# A Nanobody on a Helix-Turn-Helix Domain

## The surface under the binder

The target was a Cro/C1-type helix-turn-helix domain protein, a member of a family best known for binding DNA. The binder, a nanobody, covered a mixed surface. Helical residues supplied most of it: T2, E5, A6, Q9 and N10 near the start of the chain, then K44, V45 and T46, then S51, I52 and E60. Loop residues G47, I48 and D49 lay between the later helical stretches, and H63, S64 and A65 formed an edge near the chain's end. Small nonpolar patches thus sat among polar groups and acidic side chains.

Target sequence: MTGIEAIKQNMTLAELSRRLGITRGAVAQWKAKIPAERVLQIEKVTGIDRSILRPDLFSEEGHSA

Starting binder sequence: QVQLVESGGGLVQAGGSLTLSCVASGRTEYVLTMGWFRQAPGKEREFVAAIRLRSGSTNYADSVKGRFTISRDDAKNTVYLQMNSLKPEETAVYYCAAARSYYLTDADAPGIYWGQGTQVTVSS

Computed backbone of the complex, before any changes:
Amino acid sequence: MTGIEAIKQNMTLAELSRRLGITRGAVAQWKAKIPAERVLQIEKVTGIDRSILRPDLFSEEGHSA
Amino acid sequence: QVQLVESGGGLVQAGGSLTLSCVASGRTEYVLTMGWFRQAPGKEREFVAAIRLRSGSTNYADSVKGRFTISRDDAKNTVYLQMNSLKPEETAVYYCAAARSYYLTDADAPGIYWGQGTQVTVSS
């Protein structure tokens, strides 16, 4: 499952594009892979951790008991 | 979507104990943290406790440390809040919260899933 699929559980891509200040077409061009330079901005506006958005770039943080 | 159902609220005497439960259902595979907030009439919703579901690490508001314990049952997507030595000022609606983030302390953060709340009333 992709980071885009995780976002779509809560909002449309149209809403995401509006929050990011870019076109729906720009978001649609990402297909299943959020650009690396957008991950932190998307984390901030969606509340979805960066390791869910791009697990290939961000490992689970060192959260211990 | 994620649905949260709280239970366990009620009336209790000051100094008493109560256990709240919250069951998460729906698309829970990306929920990283669950916790509890509370809201007294006329006040803002405030953080009480949170637990990171994978590591088990916990975080508490200073006002409840040593009296409240948050715990989890991973097999049932359930978290519990054990509240001991309850005070009248802890009368509030208690809300379960879930986030797809490791950070769950700010009620205004985006992406938080909320339950409907359960009333806790602590009589003097």

Both chains are numbered sequentially from their first residue. Structures and outcomes alike are computed: they record how a structure prediction model saw the interface, not what a laboratory measured.

In the starting model, CDR3 residue R100 reached A6, Q9, N10, I48 and D49, while P110 rested on V45 and T46. Y102 lay against D49, E61 and H63, and Y113 hydrogen-bonded to N10. From CDR1, Y30 touched M1 and I52, and L32 touched D49 and I52. In CDR2, R54 formed a salt bridge with E60. Each variant below was compared with the incumbent, the best design up to that point.

## CDR3 and CDR1 over the helices

Swapped into the starting design, the R100F mutation was predicted to boost binding to the target by a large margin. The arginine side chain had hydrogen-bonded to Q9, N10 and the backbone of A6, and had packed on I48. The phenylalanine gave up those hydrogen bonds but packed on Q9, N10 and I48, and the backbone pairing with D49 survived. A nonpolar ring was probably easier to bury beside I48 than a charge. F100 was carried forward.

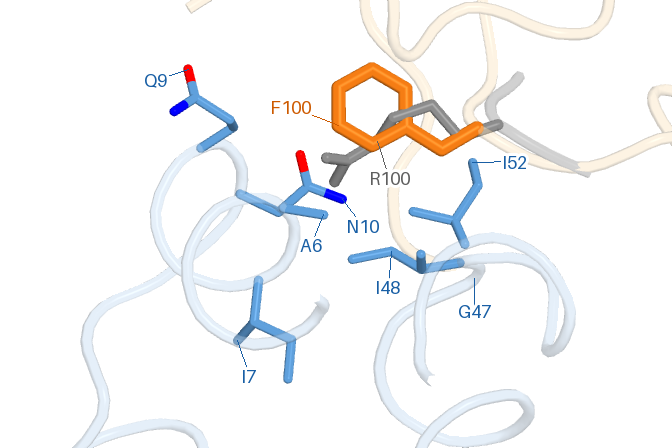
Close-up of R100F, with the old side chain in gray, the new one in orange and the target's A6, I7, Q9, N10, G47, I48 and I52 in blue. Each close-up shows one of several predicted models, with close polar atoms joined by dashes; only those that persist from model to model count as bonds in the text.

Following L32W, the binder–target complex showed strongly impaired binding in the prediction. In the incumbent, L32 of CDR1 packed on D49 and I52 of the target. The model could not place W32 with confidence, so no replacement contacts can be described. Tryptophan is much larger than leucine, and its bulk may not have fitted there. L32 was kept.

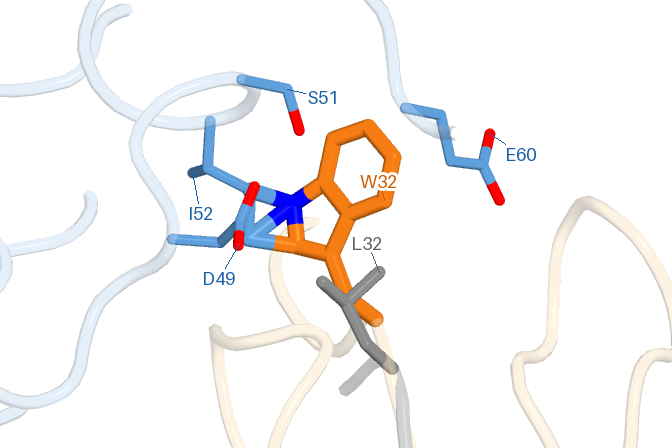
Close-up of L32W, with the target's D49, S51, I52 and E60 drawn.

With P110L, the predicted affinity of the binder for the target fell far below the incumbent's. P110, late in CDR3, had packed on V45 and T46; L110 kept only V45, and F100 lost its packing on N10. Both side chains are nonpolar, so polarity does not account for the drop. Leucine's different size and shape may have suited the site less well. The incumbent kept its proline.

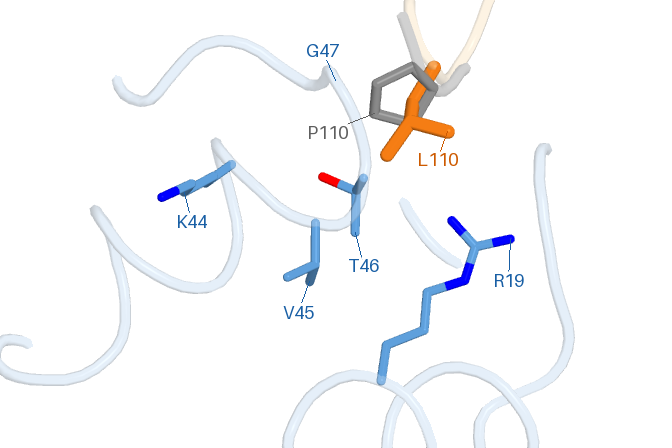
Close-up of P110L, with the target's R19, K44, V45, T46 and G47 drawn.

The binder with Y102G and P110T, both in CDR3, was predicted to underperform the incumbent by a wide margin. Y102 had packed on D49, E60 and H63, and P110 on V45 and T46. Neither replacement was placed confidently. Glycine removed an aromatic side chain and threonine introduced a polar one, so either change may have hurt, but the pair cannot be separated. Neither was adopted.

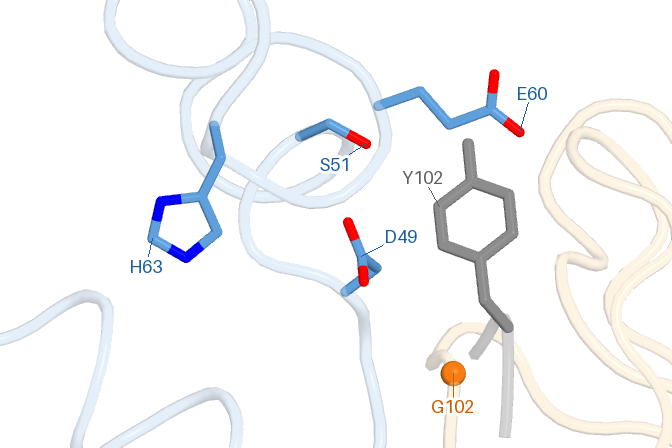
Close-up of Y102G, with the target's D49, S51, E60 and H63 drawn.

In terms of predicted binding, the combination of P110L and G111P was a large step backward from the incumbent. P110 had rested on V45 and T46, while G111 had only grazed N10 and T46; both new side chains lacked a confident position. P110L alone had already brought a large predicted loss in this same background, so it may account for much of this one. What G111P added remains unknown. The incumbent was unchanged.

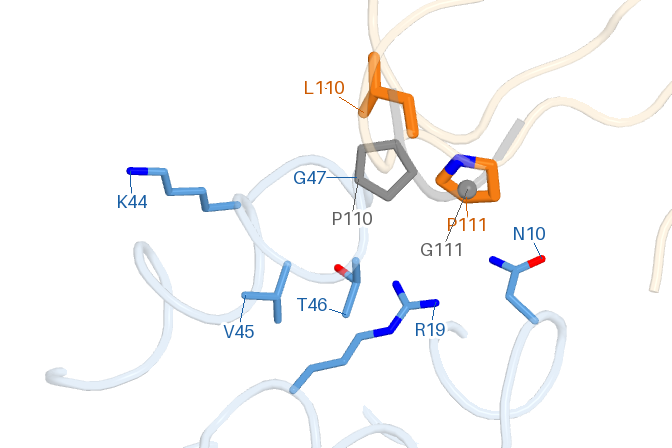
Close-up of P110L and G111P, with the target's N10, R19, K44, V45, T46 and G47 drawn.

The predicted effect of F100T on binding was strongly detrimental. F100 had packed on Q9, N10 and I48 and shared a backbone pairing with D49. T100 could not be positioned reliably. Threonine is smaller, more polar and not aromatic, so it probably offered too little nonpolar surface here. F100 stayed.

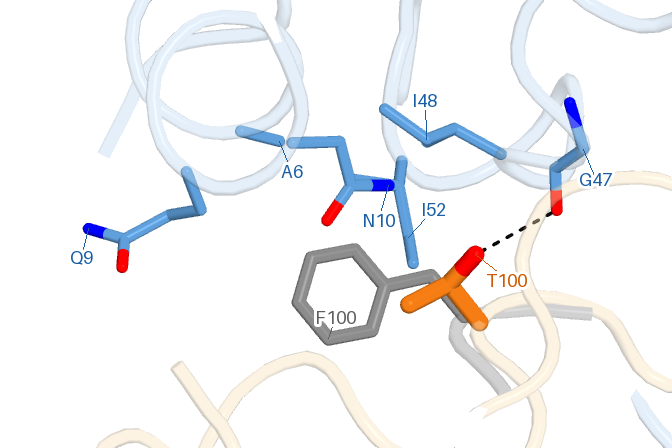
Close-up of F100T, with the target's A6, Q9, N10, G47, I48 and I52 drawn.

Swapped into the incumbent together, the Y30F and Y103S mutations were predicted to boost binding plainly. Y30, in CDR1, had packed on M1, A6, Q9 and I52; F30 retained all four and added E5. Y103, in CDR3, had no steady target contact, and neither did S103. A less polar ring may have suited A6 and I52, but no variant isolated either mutation, so credit cannot be assigned. Both F30 and S103 were carried forward.

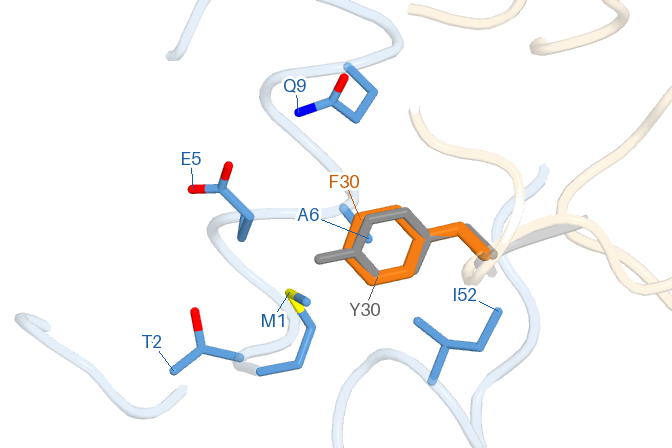
Close-up of Y30F, with the target's M1, T2, E5, A6, Q9 and I52 drawn.

## The CDR2 edge

Following R54S, the binder–target complex showed essentially unchanged binding in the prediction. R54 had formed a salt bridge with the target's E60, whereas S54 merely brushed E61. Y102 also lost its packing on E60, but the neighboring S55 gained a hydrogen bond to E61. That new polar contact may have offset the lost charge pairing. The incumbent retained R54.

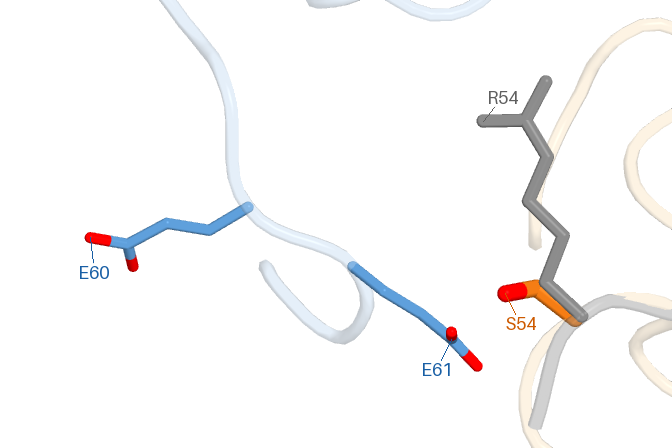
Close-up of R54S, with the target's E60 and E61 drawn.

With S55T, the predicted affinity of the binder for the target stayed about where it was. S55 had packed on H63, and T55 made no lasting contact with the target. Since losing that contact cost little, it was probably a minor one. Serine and threonine are also similar in polarity. S55 was retained.

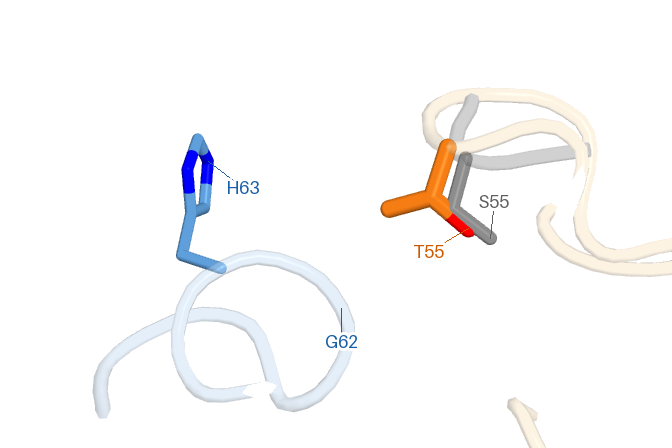
Close-up of S55T, with the target's G62 and H63 drawn.

## Along CDR3

The binder with Y113P was predicted to underperform the incumbent by a large margin. The Y113 side chain had hydrogen-bonded to N10 and to the backbone of Q9, and had also packed on N10. P113 made no steady target contact, and new packing of Y102 on H63 did not make up the difference. Proline lacks tyrosine's hydroxyl group and aromatic ring, which probably explains the loss. Y113 was kept.

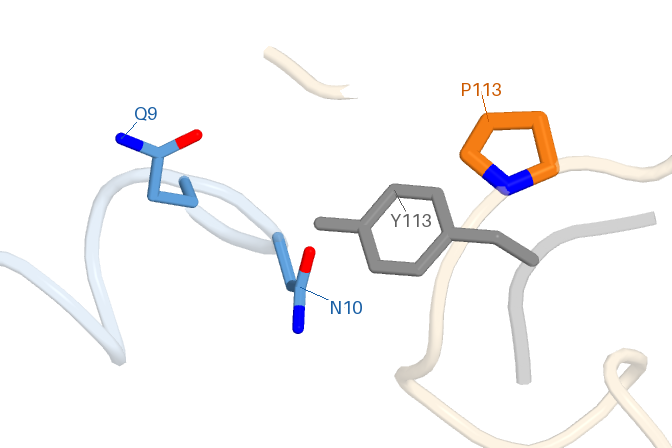
Close-up of Y113P, with the target's Q9 and N10 drawn.

In terms of predicted binding, F100V was a large step backward from the incumbent. By now F100 packed on A6 as well as Q9, N10 and I48, and still paired with D49 through the backbone. V100 had no reliable position in the model. Valine is nonpolar but much smaller than phenylalanine, so it may have left this patch poorly filled. F100 remained in place.

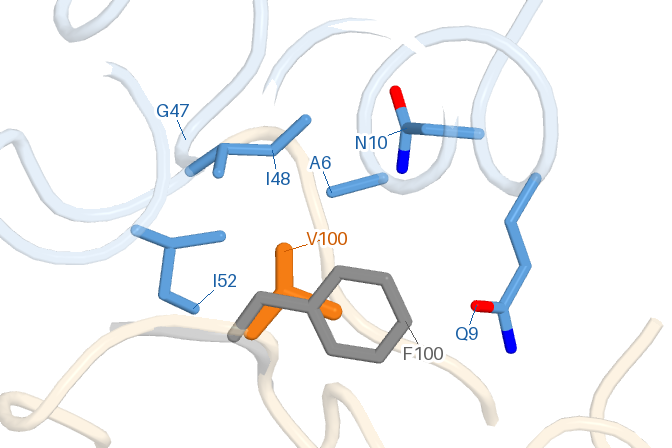
Close-up of F100V, with the target's A6, Q9, N10, G47, I48 and I52 drawn.

The predicted effect of A99R on binding was favorable, a plain gain over the incumbent. A99 had made no steady contact with the target, and R99 only skimmed G47. Elsewhere, P110 added packing on G47 to its contacts with V45 and T46. These small changes do not fully explain the gain, though the extra packing may have helped. R99 joined F100, F30 and S103 in the new incumbent.

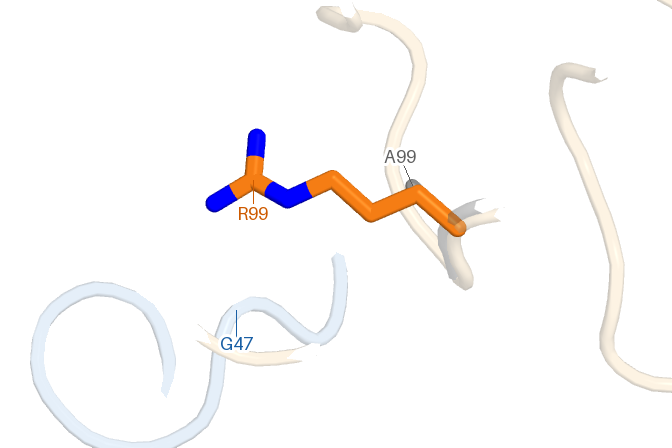
Close-up of A99R, with the target's G47 drawn.

Swapped into this incumbent, the F100L mutation was predicted to impair binding severely. L100 kept its packing on I48 and the backbone pairing with D49, but lost A6, Q9 and N10. Nearby, R27 lost its salt bridge with E5 and its packing on Q9, and its backbone instead hydrogen-bonded to Q9; the hydrogen bond from the Q1 backbone to Q9 disappeared. Leucine, nonpolar but without a ring, probably covered too little of the surface. F100 was retained.

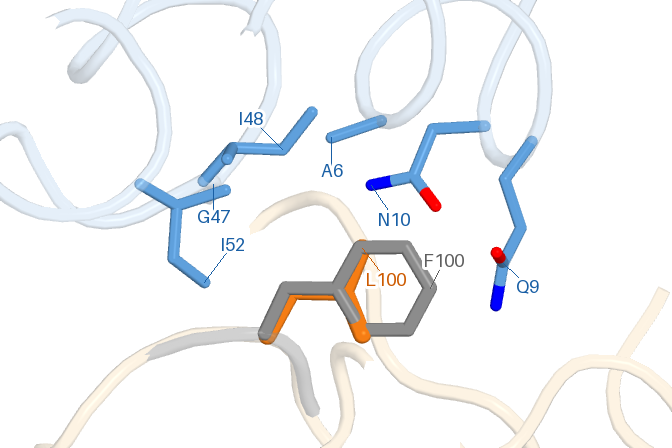
Close-up of F100L, with the target's A6, Q9, N10, G47, I48 and I52 drawn.

Following D106R, the binder–target complex showed nearly unchanged binding in the prediction. Neither D106 nor R106 made a steady target contact, even though the mutation reversed the side chain's charge. The position probably lay too far from the target for that charge to matter much. D106 was left as it was.

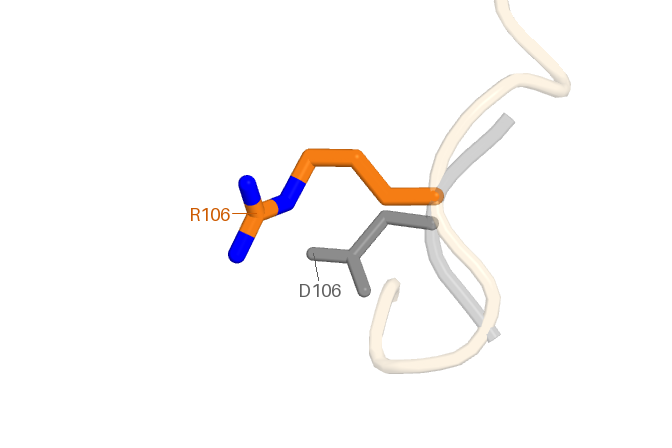
Close-up of D106R, with no target residue close enough to be drawn.

With F100W, the predicted affinity of the binder for the target fell sharply. W100 reproduced F100's listed contacts: packing on A6, Q9, N10 and I48, and the backbone pairing with D49. The differences lay nearby, where the Q1 backbone lost its hydrogen bond to Q9, R27 exchanged its salt bridge with E5 for a side-chain hydrogen bond to Q9, and F30 lost E5. Tryptophan's greater size may have disturbed these neighbors. F100 was kept again.

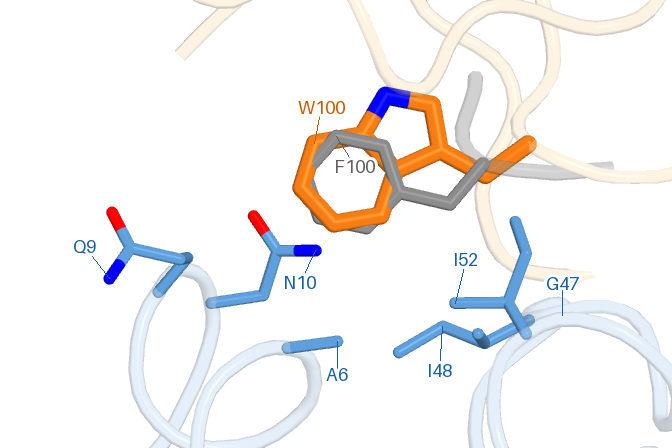
Close-up of F100W, with the target's A6, Q9, N10, G47, I48 and I52 drawn.

The binder with P110S was predicted to underperform the incumbent, by a plain rather than a large margin. P110 had packed on V45, T46 and G47. S110 instead hydrogen-bonded to the backbone of K44 and G47. Serine is smaller and more polar, and its hydrogen bonds probably did not repay the lost nonpolar packing. P110 was retained.

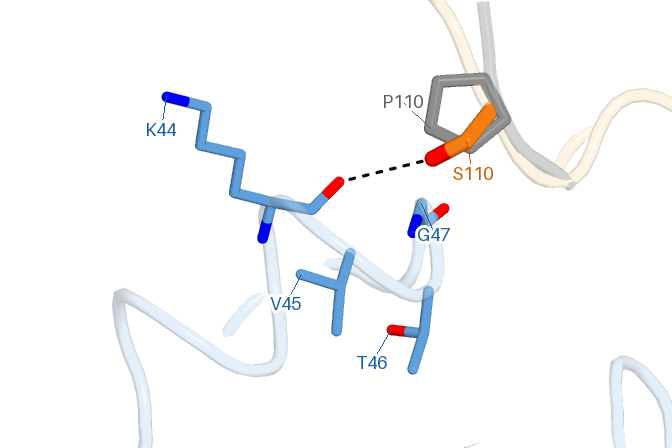
Close-up of P110S, with the target's K44, V45, T46 and G47 drawn.

## CDR1 beside CDR3

In terms of predicted binding, the pairing of L32F with Y102N was a plain step backward from the incumbent. F32 kept the leucine's packing on D49 and I52 and added E60. N102 lost the tyrosine's packing on D49 and E60 and touched H63 instead. The loss of an aromatic ring at 102 may have contributed, but the two mutations were never separated. Neither was adopted.

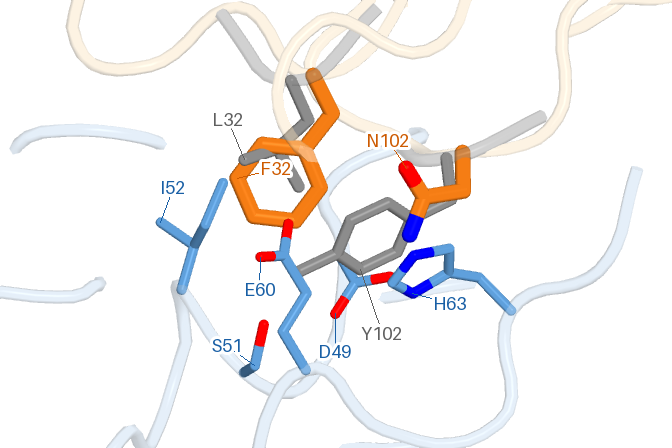
Close-up of Y102N and L32F, with the target's D49, S51, I52, E60 and H63 drawn.

## CDR2 and the end of the target chain

The predicted effect of R52L on binding was close to neutral. R52 had packed on A65, while L52 packed on H63, S64 and A65. N59 also gained packing on A65 and a side-chain hydrogen bond to its backbone. These added contacts brought no clear predicted benefit, and the contacts do not show why. R52 stayed.

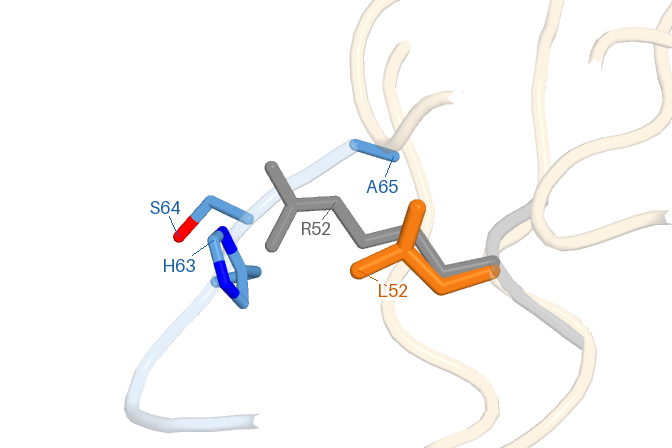
Close-up of R52L, with the target's H63, S64 and A65 drawn.

The overall best was therefore the design carrying R100F, Y30F, Y103S and A99R, predicted to bind far better than the starting binder.

Final binder sequence: QVQLVESGGGLVQAGGSLTLSCVASGRTEFVLTMGWFRQAPGKEREFVAAIRLRSGSTNYADSVKGRFTISRDDAKNTVYLQMNSLKPEETAVYYCAARFSYSLTDADAPGIYWGQGTQVTVSS

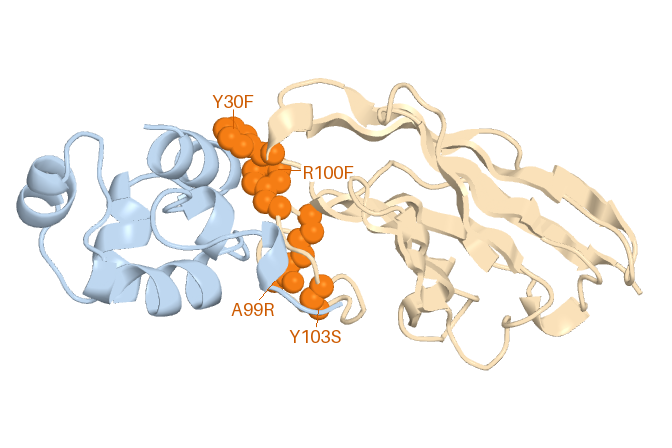
The whole final complex, with the target in pale blue, the binder in pale orange and the side chains that differ from the start as orange spheres.

## What this target wants from a binder

The predictions favor phenylalanine at position 100, against A6, Q9, N10 and I48. Arginine, threonine, valine, leucine and tryptophan all fared far worse there, which suggests a need for a nonpolar aromatic side chain of limited size.

At 110, they favor proline against V45, T46 and G47; leucine and serine each lowered predicted binding on their own. At 113, they favor tyrosine, which both hydrogen-bonds and packs near Q9 and N10, and they warn against proline.

At 32, leucine is the safer choice beside D49 and I52, and tryptophan is best avoided; phenylalanine was tried only with Y102N, so its own effect is unknown. Tyrosine at 102 also looks worth keeping, though its replacements were tested only in pairs.

F30 and S103 are favored together, without a verdict on either alone. R99 is favored on its own, for reasons the contacts only partly show. Positions 52, 54, 55 and 106 tolerated the single changes tried, so the predictions place less weight on them than on the aromatic and nonpolar core.